# Mutating a minibinder against an antibiotic biosynthesis monooxygenase

The target is an antibiotic biosynthesis monooxygenase from Rhizorhabdus.

Target sequence: MVYVVAELSVRPGTEAEFEAVAAELMQEVRAREPEVQLYQFTKIRGRDGVYRVIERYASEAALEKHMAEPHLRAAMEKMGPLLAARPQLEKCDPVGVA

Starting binder: MLSEEDRKKAEKIVQKHRFMFDYLKALMDDEKASKLKEELEKEMVEEILKALKGKMSREEAEEFVKEYFDNN

Computed backbone of the complex, before any changes:
């Protein structure tokens, strides 16, 4: 099980466009990638235009497959010009044994 | 010397590919990330040359991509 956490900041005035692309991406991931267990864009309270993306994959292989998906590339190509700063991403392992 | 409009076109092309690199780089080893960067730089150069239709030489596009991609 692999977690990915990202922070994305968008240019002022692009929030609606960014969120529309994010909504489409989330829908496609949920419909086409059953091994992606969590894939959610969230807004950070009190920080306009700043988003936290929270992701969980069943395996390293599921993450690698997601990275190759055409719908992910299409979404990133649309989002890239909307960003105000370079994204920050971290791949994380769960703490503890459930 | 590029017009403001043409510079913005080239910047958007770089921004389009840079998010994908920043995302994937965080999730792969350094050797794979370096190869991906080289491939994307080539793609960005070709896309810029096509979009600007001779307003920029290949050498100028390569320099623009390297400077903007790494420093902005």
């Amino acid at each position: 099980m692999v977690y990915v956490v990202a922070e994305l900041s968008v240019r002022p005035g692009t929030e609606a466009e960014f969120e529309a692309v994010a909504a489409e991406l989330m829908q496609e991931v949920r419909a086409r990638e059953p091994e992606v267990q969590l894939y959610q864009f969230t807004k950070i309270r009190g920080r306009d235009g700043v988003y936290r993306v929270i992701e969980r994959y069943a395996s390293e292989a599921a993450l690698e497959k997601h990275m190759a998906e055409p719908h992910l590339r299409a979404a990133m190509e649309k989002m890239g010009p909307l960003l105000a700063a370079r994204p920050q991403l971290e791949k994380c392992d769960p703490v503890g044994v459930a | 010397m590029l017009s403001e409009e043409d510079r913005k076109k080239a910047e958007k092309i770089v921004q389009k590919h840079r998010f994908m690199f920043d995302y994937l780089k965080a999730l792969m080893d350094d050797e794979k990330a370096s190869k991906l960067k080289e491939e994307l730089e080539k793609e960005m150069v070709e896309e810029i040359l096509k979009a600007l239709k001779g307003k920029m030489s290949r050498e100028e596009a390569e320099e623009f991509v390297k400077e903007y991609f790494d420093n902005n």

Every structure and binding outcome here is a computer prediction, and none has been measured in the lab.

## Step 1: F19→S and A26→G

Q: Is the F19→S, A26→G variant worth synthesizing for tighter binding?

A: No, it is predicted to bind worse than the starting design, which stays. F19, on the binder's first helix, nestles among the target's L8, M76, M79, G80, L83 and P87, while A26 only grazes target L89. The variant cannot be placed reliably on the target. Serine probably leaves that greasy pocket empty, and glycine may also loosen the helix.

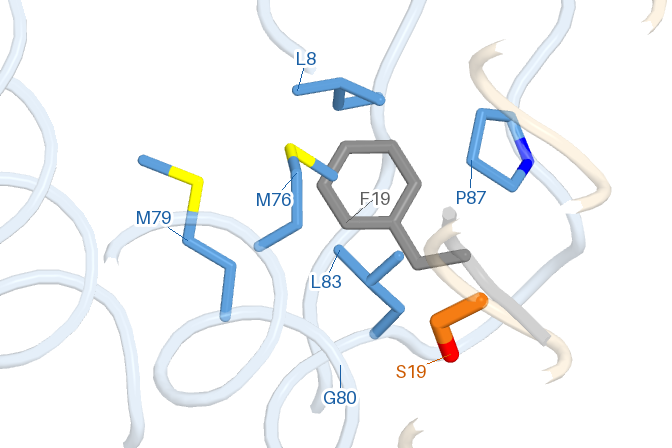
F19→S beside target L8, M76, M79, G80, L83 and P87, with the old side chain gray, the new one orange and target residues blue. The close-ups each come from a single predicted structure, whose polar contacts are dashed; the text follows the consensus of the predictions, so the two can differ.

## Step 2: Y23→D and E43→K

Q: Does the Y23→D, E43→K variant outperform the best design so far?

A: No, it underperforms in the prediction and is dropped. Binder Y23 lies against target M76 and L89, and E43, on the second helix, forms a salt bridge with target R73. Again, no trustworthy bound arrangement emerges. Either mutation could be responsible: aspartate brings charge to a nonpolar patch, and lysine would repel the arginine.

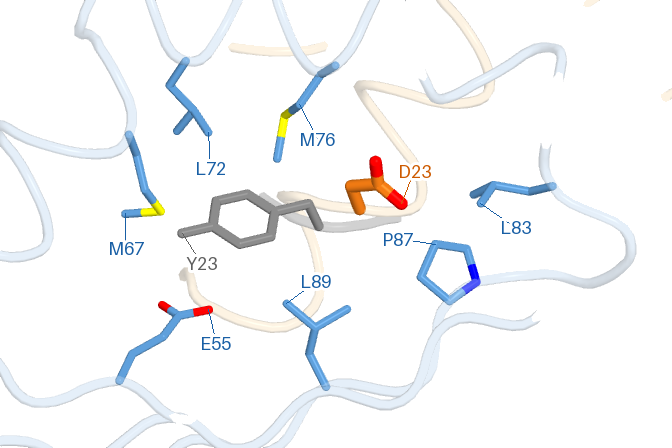
Y23→D with target residues including M76 and L89.

## Step 3: Q15→N

Q: Would the binder bind better or worse after Q15→N?

A: Worse, according to the model, so Q15 stays. Glutamine rests on target P81, but asparagine, one carbon shorter, holds no lasting contact. Binder R18 and F69 also lose their contacts with target R86. Reach seems to matter here.

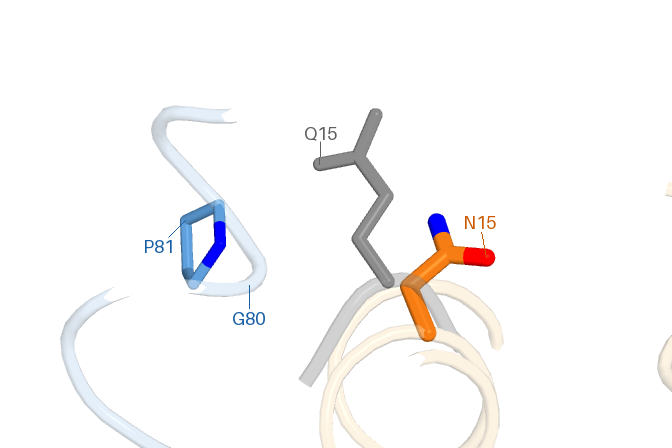
Q15→N near target G80 and P81.

## Step 4: D22→V, L24→F and E43→Y

Q: Is it worth making the variant with D22→V, L24→F and E43→Y?

A: No, its predicted binding is weaker, and it is set aside. Binder V22 still meets target R86 and P87 but cannot keep aspartate's salt bridge to R86. Y43 gives up the bridge to target R73, and F24 only brushes target M67, which leucine sat against. The lost charge pairs are plausible culprits, though no mutation is tested alone.

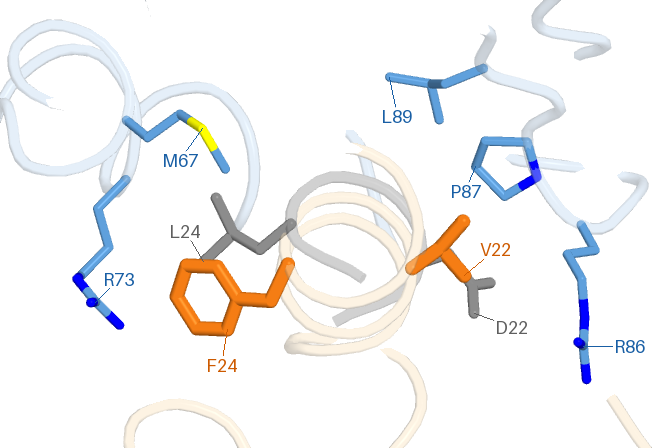
D22→V and L24→F with target M67, R73, R86, P87 and L89.

## Step 5: K16→L

Q: Is it fair to say K16→L beats the best design so far?

A: No, predicted performance is on par, and K16 is kept. Leucine leans on target E77 just as lysine does, with small gains and losses elsewhere. This suggests that the positive charge at binder position 16 adds little.

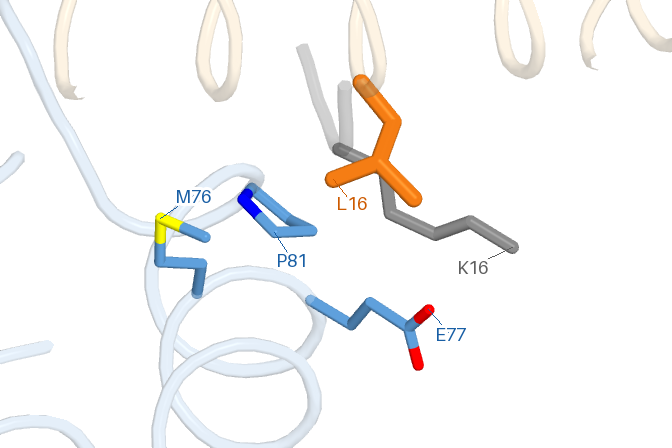
K16→L near target M76, E77 and P81.

## Step 6: M20→V

Q: Would the binder hold the target more or less tightly after M20→V?

A: Far more tightly, by prediction, and this becomes the best design so far. Binder V20 touches the same target residues as methionine, R73 and M76, and binder M28 now reaches target M67. The contacts alone don't explain so large a gain. Perhaps a compact nonpolar side chain lets the binder's helix seat more snugly.

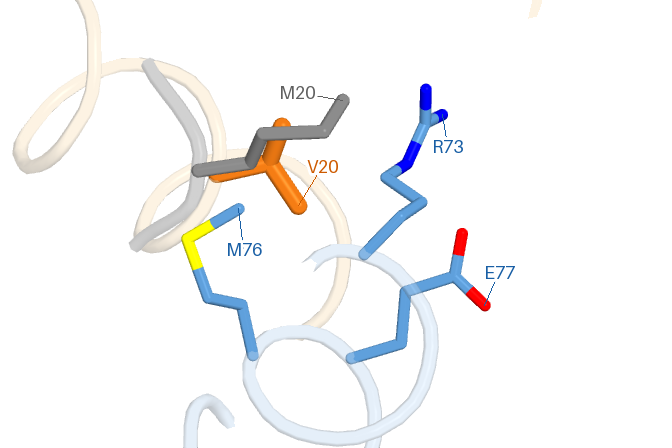
M20→V facing target R73, M76 and E77.

## Step 7: V20→S

Q: Would V20→S be worth synthesizing for a tighter binder?

A: No, it is expected to bind far worse, so V20 stays. Serine keeps target M76 but loses R73, while binder Q15 and R18 slip off target P81 and R86. Being small is apparently not enough, and position 20 seems to need some nonpolar bulk.

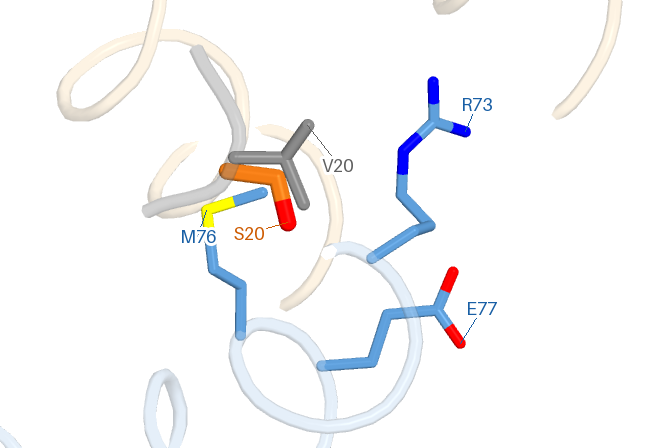
V20→S beside target R73, M76 and E77.

## Step 8: L27→V

Q: Does the L27→V variant outperform the best design so far?

A: No, the two are modelled as about equal, and L27 remains. Binder L27 contacts target V4, M67 and K91. Valine trades V4 for target L63 and keeps the rest, so this patch appears to tolerate a smaller aliphatic residue.

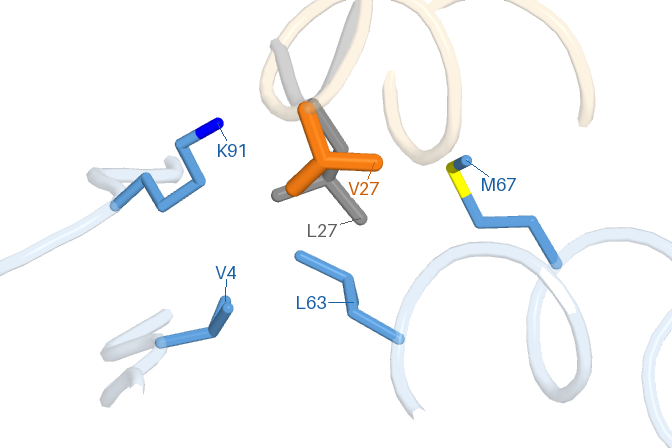
L27→V among target V4, L63, M67 and K91.

## Step 9: K16→N, L24→T and N72→R

Q: Is binding better or worse after K16→N, L24→T and N72→R?

A: Much worse, the model says, and none is kept. Binder N16 shifts from target E77 to P81, and T24 keeps target M67 but loses M76. At the binder's tail, R72 loses asparagine's faint contact with target R86. Binder Q15, R18 and M28 shed contacts too. Asparagine and threonine both favor helices less than the residues they replace, which may contribute.

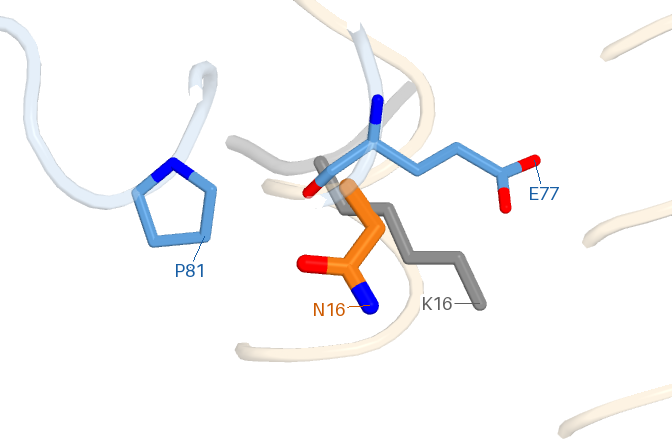
K16→N near target E77 and P81.

## Step 10: K16→A, V20→T and L27→I

Q: Should I synthesize the K16→A, V20→T, L27→I variant for tighter binding?

A: No, it is predicted to bind worse and is discarded. All three binder positions keep their partners, and I27 adds target L63, though binder M28 and F69 let go of target M67 and R86. Threonine is shaped like valine but puts a hydroxyl near target M76. That makes it a suspect given the serine result, but its effect isn't isolated.

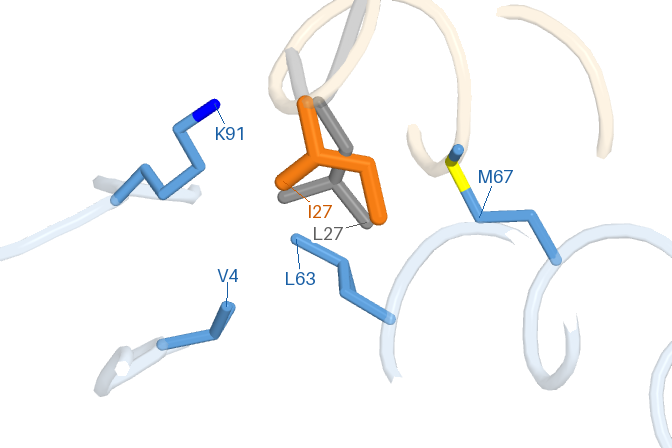
L27→I among target V4, L63, M67 and K91.

## Step 11: Y23→V, L24→H and M44→A

Q: Do Y23→V, L24→H and M44→A together beat the best design so far?

A: Yes, the variant comes out ahead in predicted binding, and all three carry forward. In the V20 design, binder Y23 hydrogen-bonds to target Y39 and E55 and touches L72, M76 and L89. Valine gives up those bonds and L72, but keeps M76 and L89 and adds M67.

Binder H24 loses leucine's contact with target M76 but stays against M67 and hydrogen-bonds to its backbone. Position 44, on the second helix, has no stable target contact either way. A compact nonpolar residue beside a new polar anchor may fit better, though the credit belongs to the set.

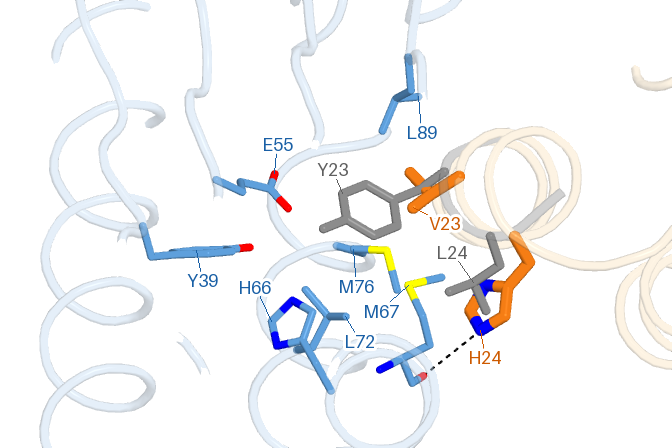
Y23→V and L24→H with target residues including Y39, E55, M67, M76 and L89.

## Step 12: E63→K

Q: Would E63→K strengthen or weaken binding?

A: Neither, predicted binding is similar, and E63 stays. On the binder's third helix, neither glutamate nor lysine holds a contact with the target, which probably explains why flipping the charge does so little.

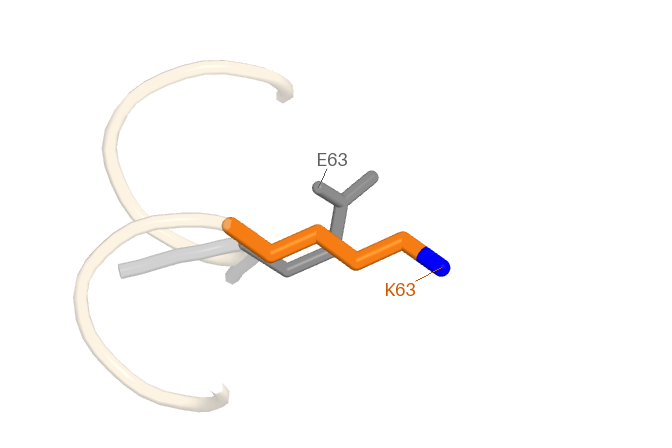
E63→K, with no target residue close enough to draw.

## Step 13: Q15→M and F19→M

Q: Is the Q15→M, F19→M variant worth making to gain affinity?

A: Probably not, as computed binding looks unchanged, so neither is adopted. Binder M15 still reaches target P81, consistent with length mattering there. M19 keeps phenylalanine's partners except target L8. In this pairing, at least, another large nonpolar side chain seems able to fill the pocket.

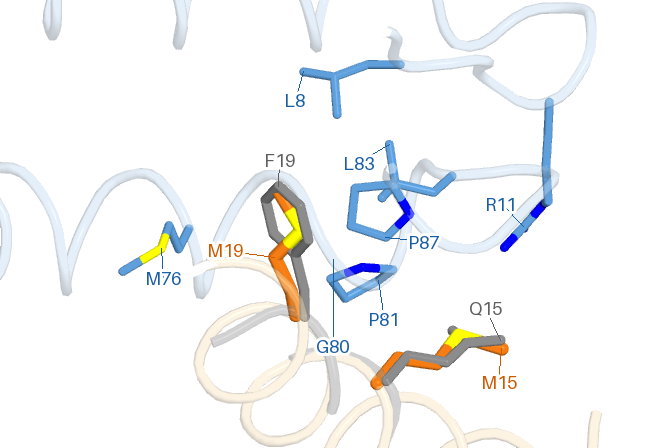
F19→M and Q15→M with target residues including L8, M76, P81, L83 and P87.

## Step 14: R18→K, D22→M and F69→W

Q: Does the variant with R18→K, D22→M and F69→W outperform the best design so far?

A: No, it falls behind in the prediction and is dropped. All three binder positions engage target R86. K18 keeps a positive charge near it without arginine's packing, M22 touches it without a salt bridge, and W69 loses the backbone hydrogen bond. Together they likely weaken the grip on this target loop.

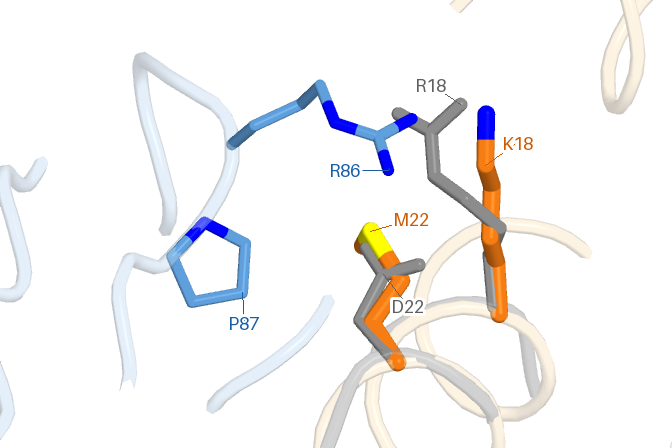
D22→M and R18→K beside target R86 and P87.

## Step 15: R18→W, V20→F and F21→Y

Q: Is binding better or worse with R18→W, V20→F and F21→Y?

A: Far worse in the model, so the best design so far stands. Binder W18 lies against target R86 without the like charge, and Y21 loses a glancing contact with R86. F20 adds target L72 to R73 and M76, but binder K12 and K16 lose target P81, and F19 loses M79. A ring at position 20 may prop the helix away, though the other mutations could share the blame.

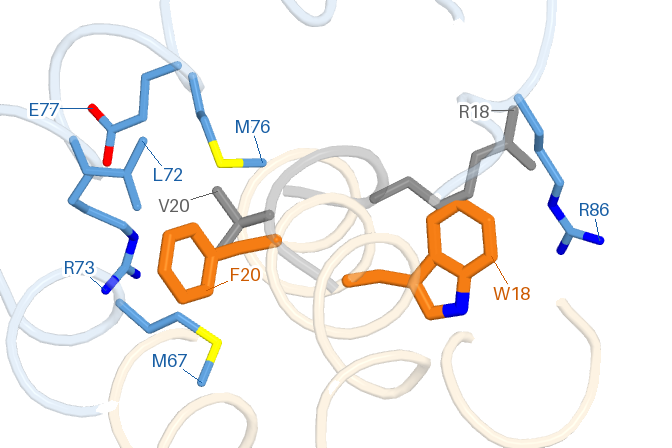
V20→F and R18→W with target residues including L72, R73, M76 and R86.

## Step 16: H17→Y and Y68→F

Q: Is the H17→Y, Y68→F variant worth synthesizing?

A: Yes, likely so: predicted binding improves, and both mutations carry forward. Binder Y17 only skims target R73, as histidine does. On the third helix, F68 comes just within reach of target R86, where tyrosine has no regular contact. Such light touches don't explain the gain, which might arise within the binder's own fold.

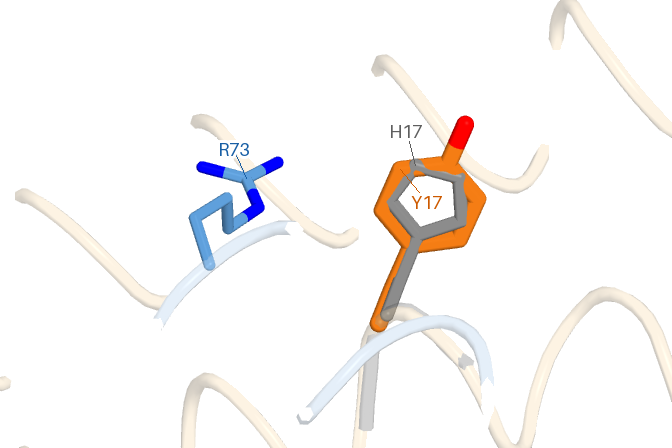
H17→Y near target R73.

## Step 17: K12→I and L40→E

Q: Do K12→I and L40→E improve on the best design so far?

A: No, they are predicted to be on par and are not kept. Binder I12 rests on target P81 as lysine does. On the second helix, E40 turns leucine's marginal contact with target R73 into a salt bridge. Binder E43 already pairs with that arginine, so another acid may add little.

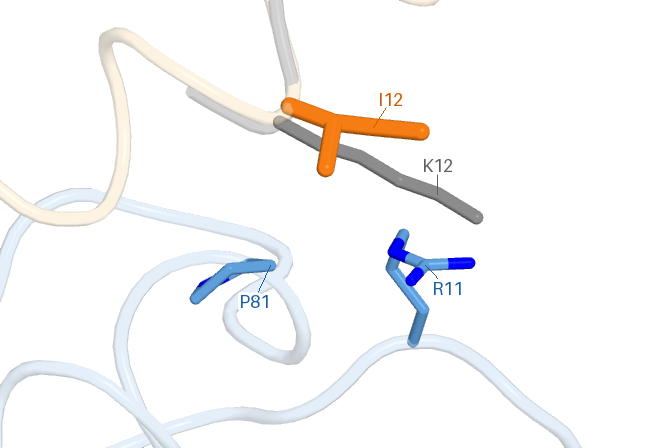
K12→I near target R11 and P81.

## Step 18: L27→F and L40→W

Q: Would the binder do better or worse after L27→F and L40→W?

A: Worse, by prediction, and both are rejected. Binder F27 keeps target V4, M67 and L89 and adds L63, but touches K91 without leucine's backbone hydrogen bond. W40, like leucine, only grazes target R73. Binder A26 loses target L89, and E43 loses its salt bridge to R73. The added bulk may disturb these neighbors.

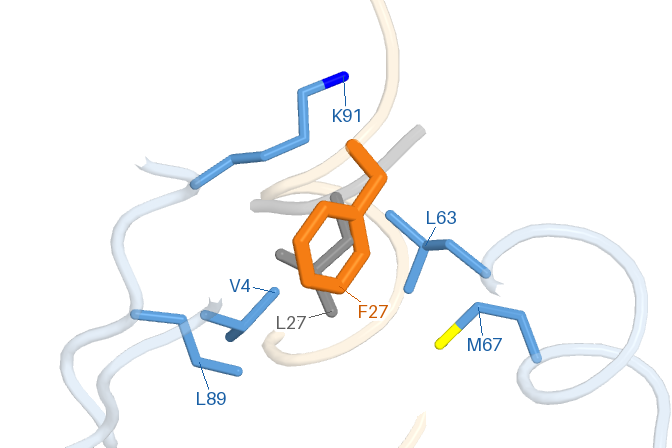
L27→F among target V4, L63, M67, L89 and K91.

## The resulting design

The best design overall carries M20→V, Y23→V, L24→H, M44→A, H17→Y and Y68→F. It is predicted to bind far better than the starting design, with a confidently modelled interface.

Final binder: MLSEEDRKKAEKIVQKYRFVFDVHKALMDDEKASKLKEELEKEAVEEILKALKGKMSREEAEEFVKEFFDNN

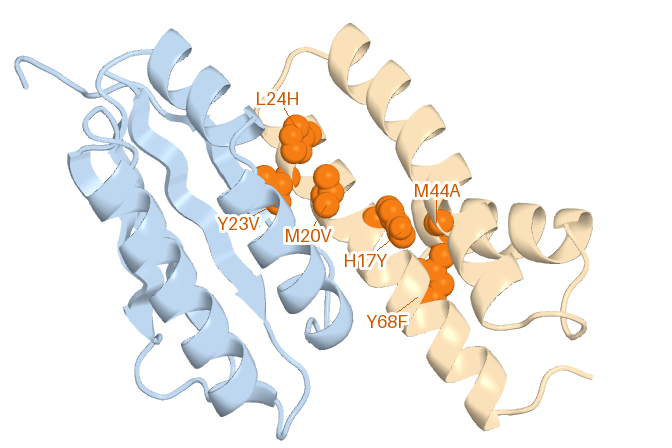
The whole final complex, with the target pale blue, the binder pale orange and side chains that differ from the start as orange spheres.

## What this target wants from a binder

The predictions favor a nonpolar stripe along the binder's first helix. Position 19 suits a large hydrophobic residue, phenylalanine or perhaps methionine, in the pocket around target M76, L83 and P87. Position 20 does best with valine against target R73 and M76, the clearest single gain. V23 with H24 works well around target M67, and position 27 takes leucine or valine.

Around that stripe, the predictions favor a side chain at binder position 15 long enough to reach target P81. They also favor keeping binder D22 and E43 paired with target R86 and R73, and the backbone hydrogen bond from binder F69 to R86. Binder Y17 and F68 help as a pair, for unclear reasons.

The predictions argue against serine at binder position 20 and asparagine at 15. With less certainty, because these come in combinations, they also disfavor serine at 19, aspartate at 23, threonine at 20, aromatic rings at 20 or 27, and replacing the acids at 22 and 43.